The target is the DUF5751 domain-containing protein from Metallosphaera hakonensis, and the binder is a nanobody of 121 residues. Every structure and every outcome described here was computed from models of the interface; none was measured by experiment. Residues are numbered sequentially along each chain as shown, not by an antibody scheme.

Target sequence: MESLIVSANRIDRLILEQIKEELESTGISTITMTEIIHISLFAYNWSKNAFNASFIMEKLTNKLSNFPVSMIIVLFSPTMEYNGYYPECIKRDNIVLFSLGNIRKRYDGLNFIDEVRDRILDYTKKGDVCSNFP
Starting nanobody sequence: EVQLVESGGGTVQPGGSLRLSCEVSGTGFEIDEMGWDRQAPGKQRELVATISSGGITEYADSVKGRFAISRDKDKNTVYLEMNNLKPEDTAVYYCDVYYWDLRSRRFGRSWGQGTQVTVSS

Predicted starting complex, target first:
Amino acid sequence: MESLIVSANRIDRLILEQIKEELESTGISTITMTEIIHISLFAYNWSKNAFNASFIMEKLTNKLSNFPVSMIIVLFSPTMEYNGYYPECIKRDNIVLFSLGNIRKRYDGLNFIDEVRDRILDYTKKGDVCSNFP
Amino acid sequence: EVQLVESGGGTVQPGGSLRLSCEVSGTGFEIDEMGWDRQAPGKQRELVATISSGGITEYADSVKGRFAISRDKDKNTVYLEMNNLKPEDTAVYYCDVYYWDLRSRRFGRSWGQGTQVTVSS
């Protein structure tokens, strides 16, 4: 089983390295890449104070639809909104998009990086913790 | 800490031109994208133009072909050349900066106090 962990825009690389390490400890071969796309301020929704998650997912699908891995985990450091709410993640096919900003809104843990890692591990084990993007 | 100072606003007749400037200062961040917003009386704030750190520009449909955004990488200064101005361009224009905070390792966003542009005969 192979996975790809990427970022849209800039990300704290410690997050990528910790997630890669955890996934590999469970037997999932993992490739990491940063800044595979750039989401401009024109995708920002002023009334929601967040980036448009639908726009991001469409760009991701266009860029990554043919990548030969079983799972693609995309990290987006800013906040995102989807249909009027702020999910921590949305998914389409084998692509899951996590908003670190949205996780921070609800985060009540000791270490932010650990909270992000745990949510991604939950996704890899349970598969149904993210909102579907049709 | 990010600080922004806009300048170059004023009053012009329709068809006139103005050049806005925004100087971004401070330490501990890297600029990811710079741009200009505007807000007219009674209207929602809208993004007018952006330029990424790599030089990619985008414009609102209402200003394409009339406005040009540019930046001076060495000075962290962004410019907006506004040509063929129309009464509907009357607004407060804000410099808008999206940056990577090197200490917290997260994005931040800031904008200035704004500069008034008035287009009237």
């Amino acid at each position: 089983m192979e996975s790809l962990i990427v970022s849209a825009n800039r990300i704290d690389r410690l997050i990528l390295e910790q997630i890669k390490e955890e996934l590999e400890s469970t037997g999932i071969s993992t490739i990491t890449m940063t800044e595979i796309i750039h989401i401009s301020l024109f995708a920002y929704n002023w009334s929601k104070n967040a980036f448009n998650a639908s726009f991001i997912m469409e760009k991701l699908t266009n860029k990554l639809s043919n990548f030969p891995v079983s799972m693609i985990i995309v990290l987006f450091s800013p906040t995102m909104e989807y249909n009027g709410y702020y999910p921590e993640c949305i998914k389409r096919d084998n692509i899951v998009l996590f908003s670190l900003g949205n996780i921070r809104k609800r985060y009540d843990g000791l270490n932010f990086i650990d909270e992000v890692r745990d949510r991604i591990l939950d996704y890899t084990k349970k598969g149904d913790v993210c909102s579907n993007f049709p | 800490e990010v600080q922004l100072v806009e300048s170059g606003g004023g009053t012009v007749q329709p068809g006139g031109s103005l050049r806005l400037s925004c100087e971004v200062s401070g330490t501990g961040f890297e600029i990811d994208e710079m741009g200009w917003d505007r807000q007219a009386p009674g209207k929602q704030r809208e993004l007018v133009a952006t330029i990424s750190s790599g030089g990619i520009t985008e414009y609102a449909d209402s200003v394409k072909g009339r406005f040009a955004i540019s930046r001076d990488k060495d000075k962290n200064t962004v410019y907006l050349e506004m040509n063929n101005l129309k009464p509907e361009d009357t607004a407060v224009y804000y410099c808008d900066v999206y940056y990577w905070d090197l200490r917290s390792r997260r994005f931040g966003r800031s904008w200035g106090q704004g500069t008034q542009v008035t287009v009237s005969s």

In the starting model, the nanobody sat across a surface built from several helices and loops of the target. Its centre was largely nonpolar: Leu47 and Thr50 of the binder lay against the target's Leu41 and Phe42, while Asp37, Arg109 and Trp111 met the target's Trp46. Polar contacts surrounded this patch. Binder Glu33, in CDR1, hydrogen-bonded to His38 and to the backbone of Leu41, and Glu58, in CDR2, hydrogen-bonded to Ser40. Charge pairs joined binder Glu30 to the target's Arg10 and binder Arg105 to the target's Asp12. The long CDR3 supplied much of the rest: Tyr98 touched Leu41, Phe51 and Pro78; Trp100 covered Arg10, Ile11 and Asp12; and Phe107 lay over Asn9, Arg10, Ser77 and Pro78. One feature looked awkward, since binder Arg106 sat close to the target's Arg104, like charge against like.

Versus the parent sequence, the first candidate, with the CDR3 substitutions Arg105Pro, Phe107Leu and Arg109Ser, was predicted to bind far worse, and the parent was kept. Arg105 had paired with the target's Asp12, Phe107 had covered Asn9, Arg10, Ser77 and Pro78, and Arg109 had rested on Leu41, Tyr44 and Trp46. The model of the variant gave no reliable placement for any replacement. Loss of the positive charge facing Asp12 may have contributed, but the three effects cannot be separated.

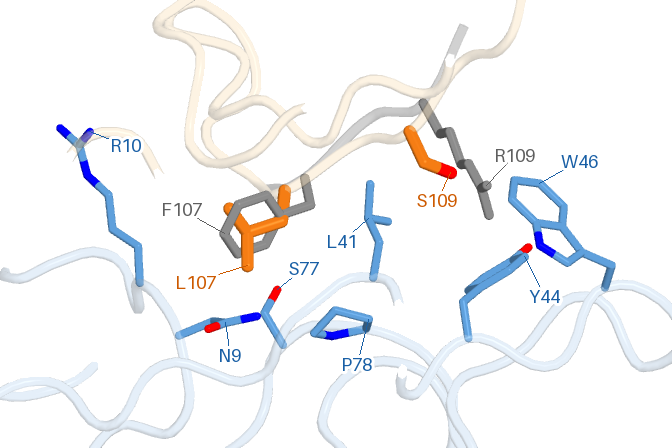
Phe107Leu and Arg109Ser in CDR3, with old side chains in gray, new ones in orange and the target's Asn9, Arg10, Leu41, Tyr44, Trp46, Ser77 and Pro78 in blue. In every panel, a dashed line is a polar contact in that particular model; the text counts only contacts that most of the models share.

Predicted binding to the target under Thr50Lys, a single CDR2 substitution, was severely impaired, so the parent stayed in place. Thr50 had lain against the target's Leu41 and Phe42; the variant yielded no dependable pose from which to read Lys50's contacts. A long, charged side chain was probably a poor match for the space beside these two nonpolar residues.

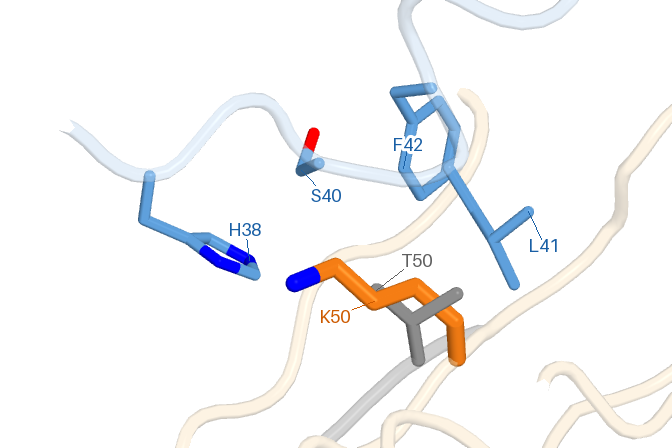
Thr50Lys in CDR2, shown with the target's His38, Ser40, Leu41 and Phe42.

Carrying Tyr98Ile in CDR3, the next candidate was expected to attach to the target less firmly than the parent sequence, which was retained. Tyr98 had touched Leu41, Phe51 and Pro78 of the target, whereas Ile98 kept only Leu41. The smaller side chain, lacking an aromatic ring, probably could not cover the same area.

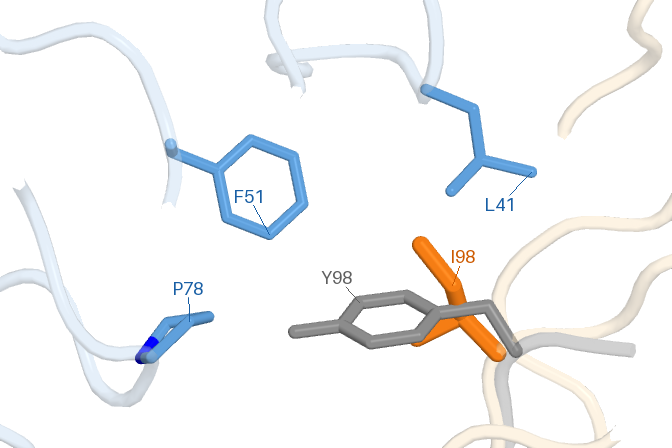
Tyr98Ile in CDR3, shown with the target's Leu41, Phe51 and Pro78.

The modelled interaction made by the Arg109His variant lost strength against the parent sequence, which again remained the reference. His109, in CDR3, still met the target's Tyr44 and Trp46 but gave up Leu41. Binder Asp96 gained a contact with Trp46, without evident compensation. The shorter reach of histidine may explain the loss.

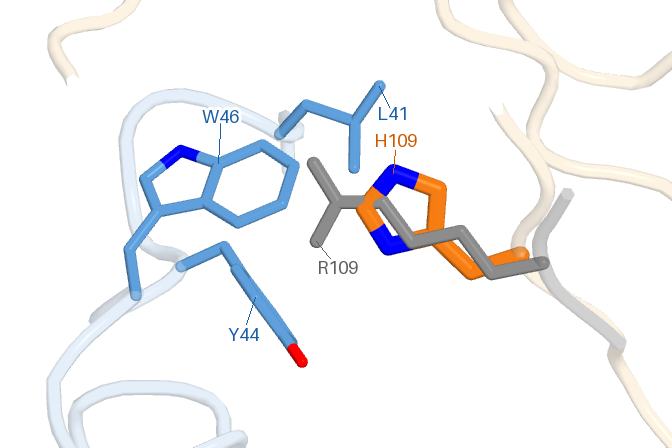
Arg109His in CDR3, shown with the target's Leu41, Tyr44 and Trp46.

Versus the parent sequence, the candidate combining Thr50Gln, Arg105Tyr and Arg109Tyr was predicted to bind far worse, and it was not carried forward. Gln50 kept Phe42 of the target but lost Leu41. Tyr105 still lay against Asp12, though without the salt bridge, while Tyr109 preserved all three of Arg109's contacts. The missing charge pair at Asp12 is a plausible contributor, but the combination does not show which substitution mattered most.

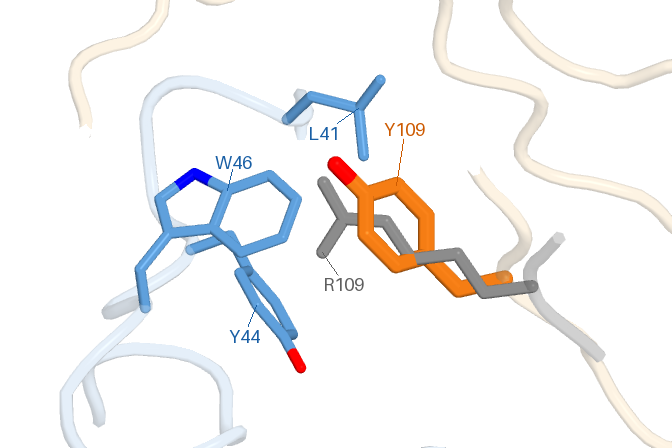
Arg109Tyr in CDR3, shown with the target's Leu41, Tyr44 and Trp46.

Predicted binding to the target under Glu33Ile and Thr50Leu together was severely impaired, leaving the parent unchanged. Glu33 had hydrogen-bonded to the target's His38 and to the backbone of Leu41, and Thr50 had lain on Leu41 and Phe42. No trustworthy arrangement emerged for either new side chain. Isoleucine cannot form the hydrogen bonds that Glu33 made, which may be part of the cause; the share due to Leu50 is unknown.

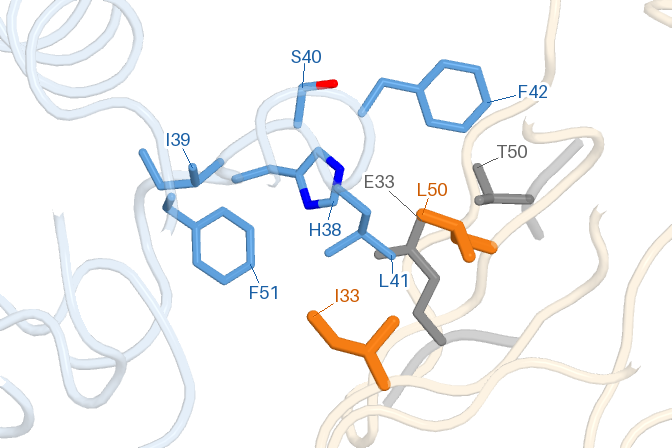
Glu33Ile in CDR1 and Thr50Leu in CDR2, shown with the target's His38, Ile39, Ser40, Leu41, Phe42 and Phe51.

Carrying Asp32Glu in CDR1 and Tyr59Leu in CDR2, the next candidate was expected to attach to the target more firmly than the parent sequence, and it became the new parent. Asp32 had made only marginal contact with Asn9, Arg10 and His38 of the target; Glu32 lay against Arg10 and formed a salt bridge with it. Position 59 grazed Phe42 both before and after. The longer acidic side chain probably helped by reaching Arg10, although Tyr59Leu was not tested separately.

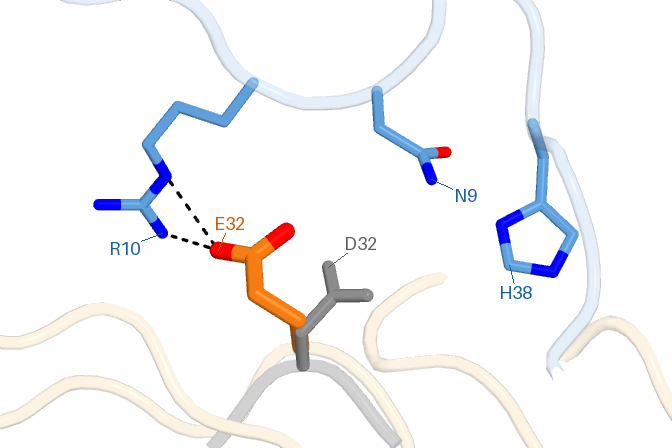
Asp32Glu in CDR1, shown with the target's Asn9, Arg10 and His38.

The modelled interaction made by the variant with Tyr98Thr, Arg105Tyr and Arg109Ser lost a great deal of strength against the parent sequence, which stood. Thr98 kept the target's Leu41 but not Phe51, Tyr105 only skimmed Asp12 without a salt bridge, and Ser109 retained little beyond a glancing contact with Tyr44. New contacts from binder Asp96, Trp100 and Phe107 did not offset this. The smaller side chains at 98 and 109 and the lost charge at 105 all plausibly contributed, in unknown proportions.

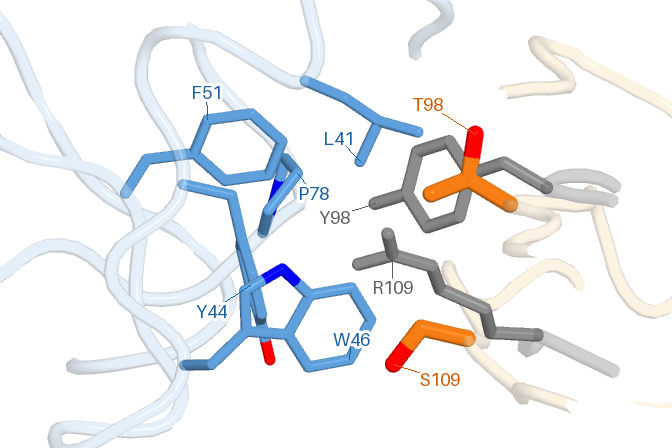
Tyr98Thr and Arg109Ser in CDR3, shown with the target's Leu41, Tyr44, Trp46, Phe51 and Pro78.

Versus the parent sequence, the candidate with Glu33Met and Ile56Asp was predicted to bind worse, and the parent was retained. Met33 still touched the target's Leu41 but lost Ser40 and the hydrogen bond to the backbone of Leu41. Ile56, in CDR2, had only brushed His38, and Asp56 held no lasting contact. Elsewhere, Glu32 lost its salt bridge with Arg10. Methionine's inability to replace the carboxylate's hydrogen bond is a likely factor, though the pair was not separated.

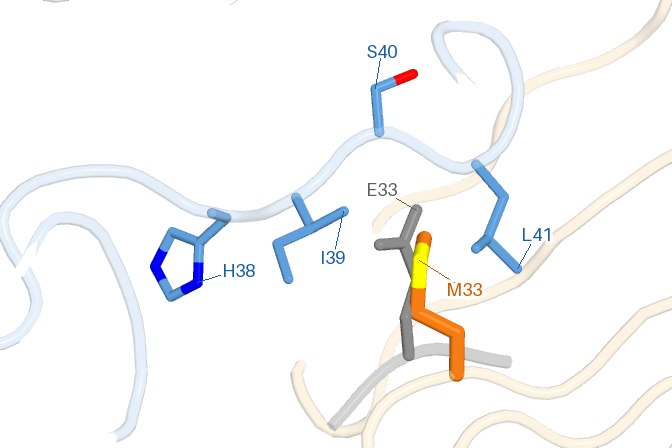
Glu33Met in CDR1, shown with the target's His38, Ile39, Ser40 and Leu41.

Predicted binding to the target under Glu32Leu, Glu58Lys and Arg109Asp was severely impaired, and the parent did not change. These positions had supplied, respectively, a salt bridge with the target's Arg10, a hydrogen bond to Ser40 with packing on Phe42, and packing on Leu41 and Trp46. The variant's pose was too uncertain to assign new contacts. Losing the negative charge opposite Arg10 probably hurt, but the other two changes cannot be excluded.

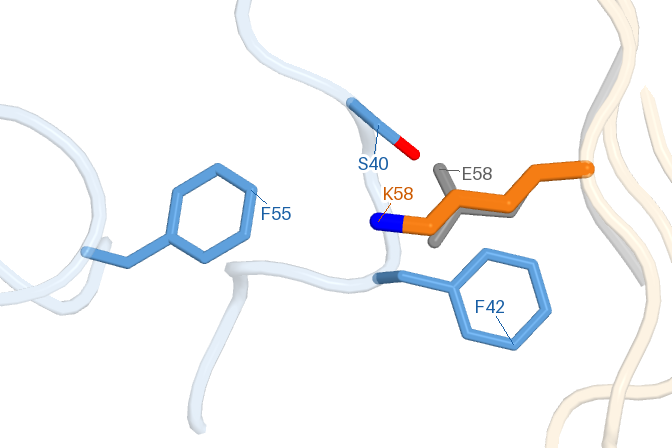
Glu58Lys in CDR2, with the variant laid onto the earlier design's pose and the target's Ser40, Phe42 and Phe55 drawn.

Carrying Thr50Glu and Tyr98Phe, the next candidate was expected to attach to the target far less firmly than the parent sequence, which was kept. Glu50 touched Ser40 and Phe42 and hydrogen-bonded to the backbone of Leu41, but Glu33 lost its own hydrogen bond there. Phe98 kept Leu41 and Phe51 and added Pro78. The larger, charged residue at 50 may have disturbed Glu33's contact, yet the contacts alone do not explain so large a drop.

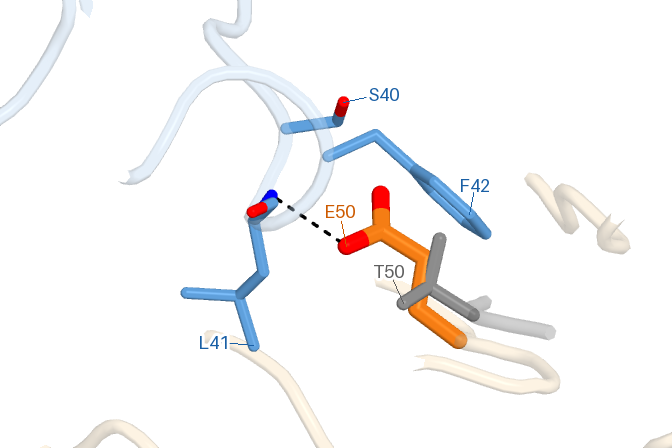
Thr50Glu in CDR2, shown with the target's Ser40, Leu41 and Phe42.

The modelled interaction made by the Arg106Asn variant lost strength against the parent sequence, which was left as it was. Arg106, in CDR3, had lain against the target's Arg104 despite their like charges; Asn106 made no lasting contact. Binder Trp100 and Arg105 also lost their packing on Asp12. Asparagine was probably too short to replace the surface that arginine had covered, so removing the repulsion was not enough.

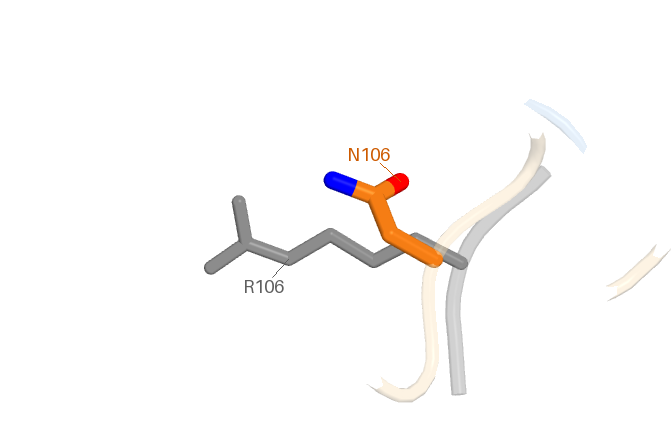
Arg106Asn in CDR3, with the old binder laid onto the new pose and no target residue close enough to be drawn.

Versus the parent sequence, the Thr50Gly candidate was predicted to bind worse, and the substitution was dropped. Gly50 barely reached the target's Phe42 and lost Leu41, while binder Arg109 also lost its contact with Leu41. With no side chain, glycine probably left the nonpolar surface under-covered.

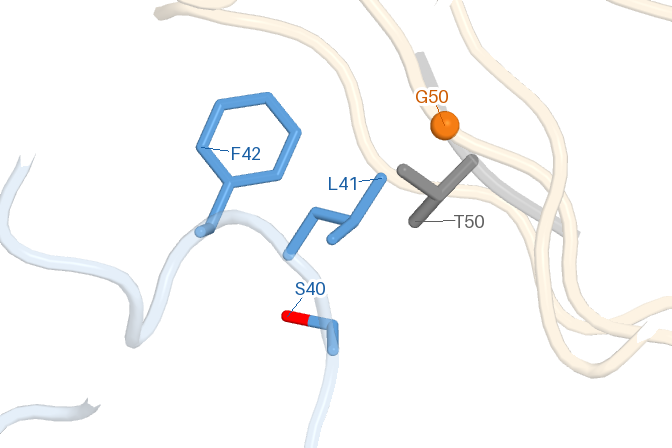
Thr50Gly in CDR2, shown with the target's Ser40, Leu41 and Phe42.

Predicted binding to the target under Glu58Gln, Tyr98Phe and Phe107Pro was improved, and this candidate became the parent. Gln58 kept both the hydrogen bond to Ser40 and the packing on Phe42. Phe98 held Leu41 and exchanged Phe51 for Pro78; Pro107 kept Ser77 and Pro78 but released Asn9 and Arg10. Binder Leu47 gained Trp46. Glutamine, being polar, could preserve the contact with Ser40 without a charge, but the gain belongs to the combination.

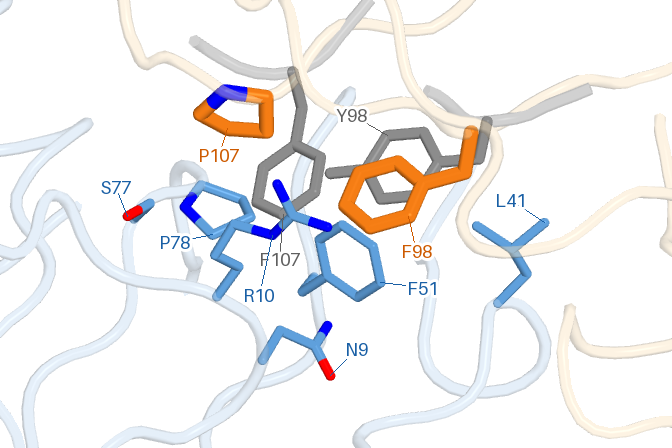
Tyr98Phe and Phe107Pro in CDR3, shown with the target's Asn9, Arg10, Leu41, Phe51, Ser77 and Pro78.

Carrying Asp96Val and Arg106Tyr in CDR3, the next candidate was expected to attach to the target far less firmly than the parent sequence, which was retained. Asp96 had made slight contact with Leu41 and Trp46; Arg106 had packed on Arg104 and paired with the target's Asp108. Neither new residue could be placed with confidence. Tyrosine cannot replace the salt bridge with Asp108, but the effect of Asp96Val remains entangled with that loss.

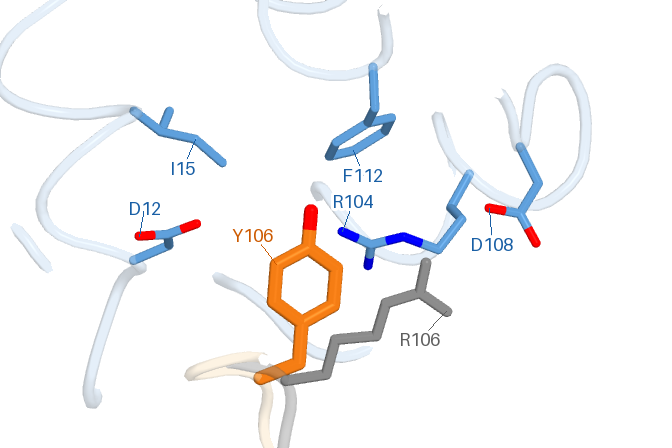
Arg106Tyr in CDR3, with the variant laid onto the earlier design's pose and the target's Asp12, Ile15, Arg104, Asp108 and Phe112 drawn.

The modelled interaction made by the Arg106Trp variant gained strength over the parent sequence, and the substitution was adopted. Trp106 gave up the salt bridge with Asp108 and the like-charge approach to Arg104, but packed on the target's Ser77, Leu100, Arg104 and Phe112. Its large aromatic surface probably suited the nonpolar Leu100 and Phe112.

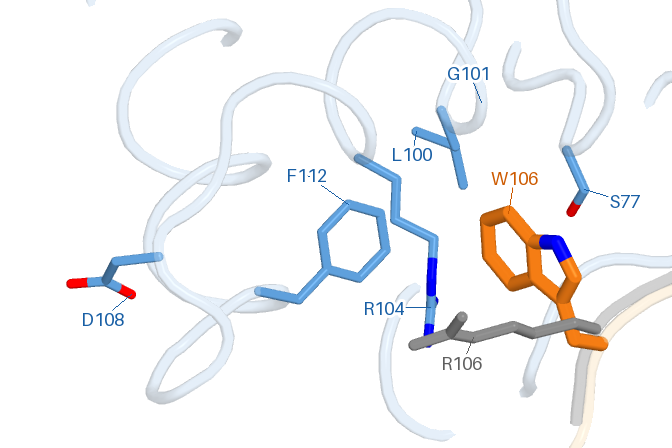
Arg106Trp in CDR3, shown with the target's Ser77, Leu100, Gly101, Arg104, Asp108 and Phe112.

This last candidate was the best overall, with predicted binding far better than that of the starting design and a confidently modelled interface. It carried Asp32Glu, Glu58Gln, Tyr59Leu, Tyr98Phe, Arg106Trp and Phe107Pro.

Final nanobody sequence: EVQLVESGGGTVQPGGSLRLSCEVSGTGFEIEEMGWDRQAPGKQRELVATISSGGITQLADSVKGRFAISRDKDKNTVYLEMNNLKPEDTAVYYCDVFYWDLRSRWPGRSWGQGTQVTVSS

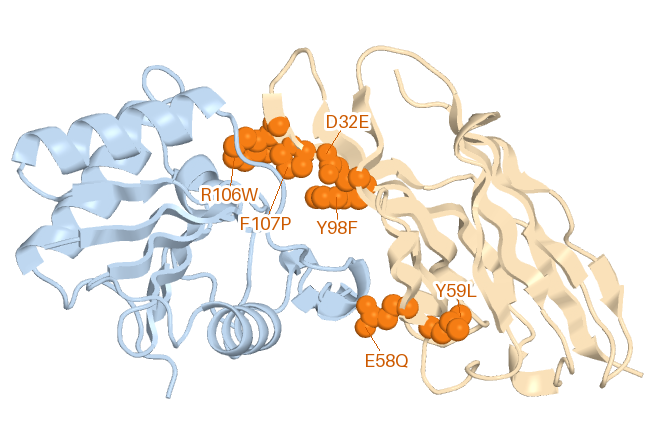
The whole final complex, with the target in pale blue, the binder in pale orange and the side chains that differ from the start as orange spheres.

For this target, the predictions favored a nonpolar centre framed by well-placed polar and charged groups. At binder position 50, beside Leu41 and Phe42, threonine was never bettered: glycine alone covered too little and lysine alone was much worse, while glutamine, leucine and glutamate failed in combinations. Position 33 favored glutamate, which hydrogen-bonded to the backbone of Leu41; isoleucine and methionine accompanied losses. Position 58 needed a group able to hydrogen-bond to Ser40, and either glutamate or glutamine did so.

In CDR3, an aromatic residue at 98 best covered Leu41 and its neighbours, with phenylalanine acceptable in the final setting. Arginine at 105 matched Asp12, and no tested combination lacking it did well. Arginine was also the safest choice at 109, where histidine alone was worse. At 106, tryptophan was favored beside Leu100 and Phe112, whereas asparagine lost contact; tyrosine's failure came with a second change. Proline at 107 was compatible with improvement, but its own effect is unresolved.

Acidic residues in CDR1 suited Arg10, although in the final model Glu30, not Glu32, made that salt bridge. The predictions therefore advise against bulk or charge at 50, loss of hydrogen bonding at 33, and loss of positive charge at 105.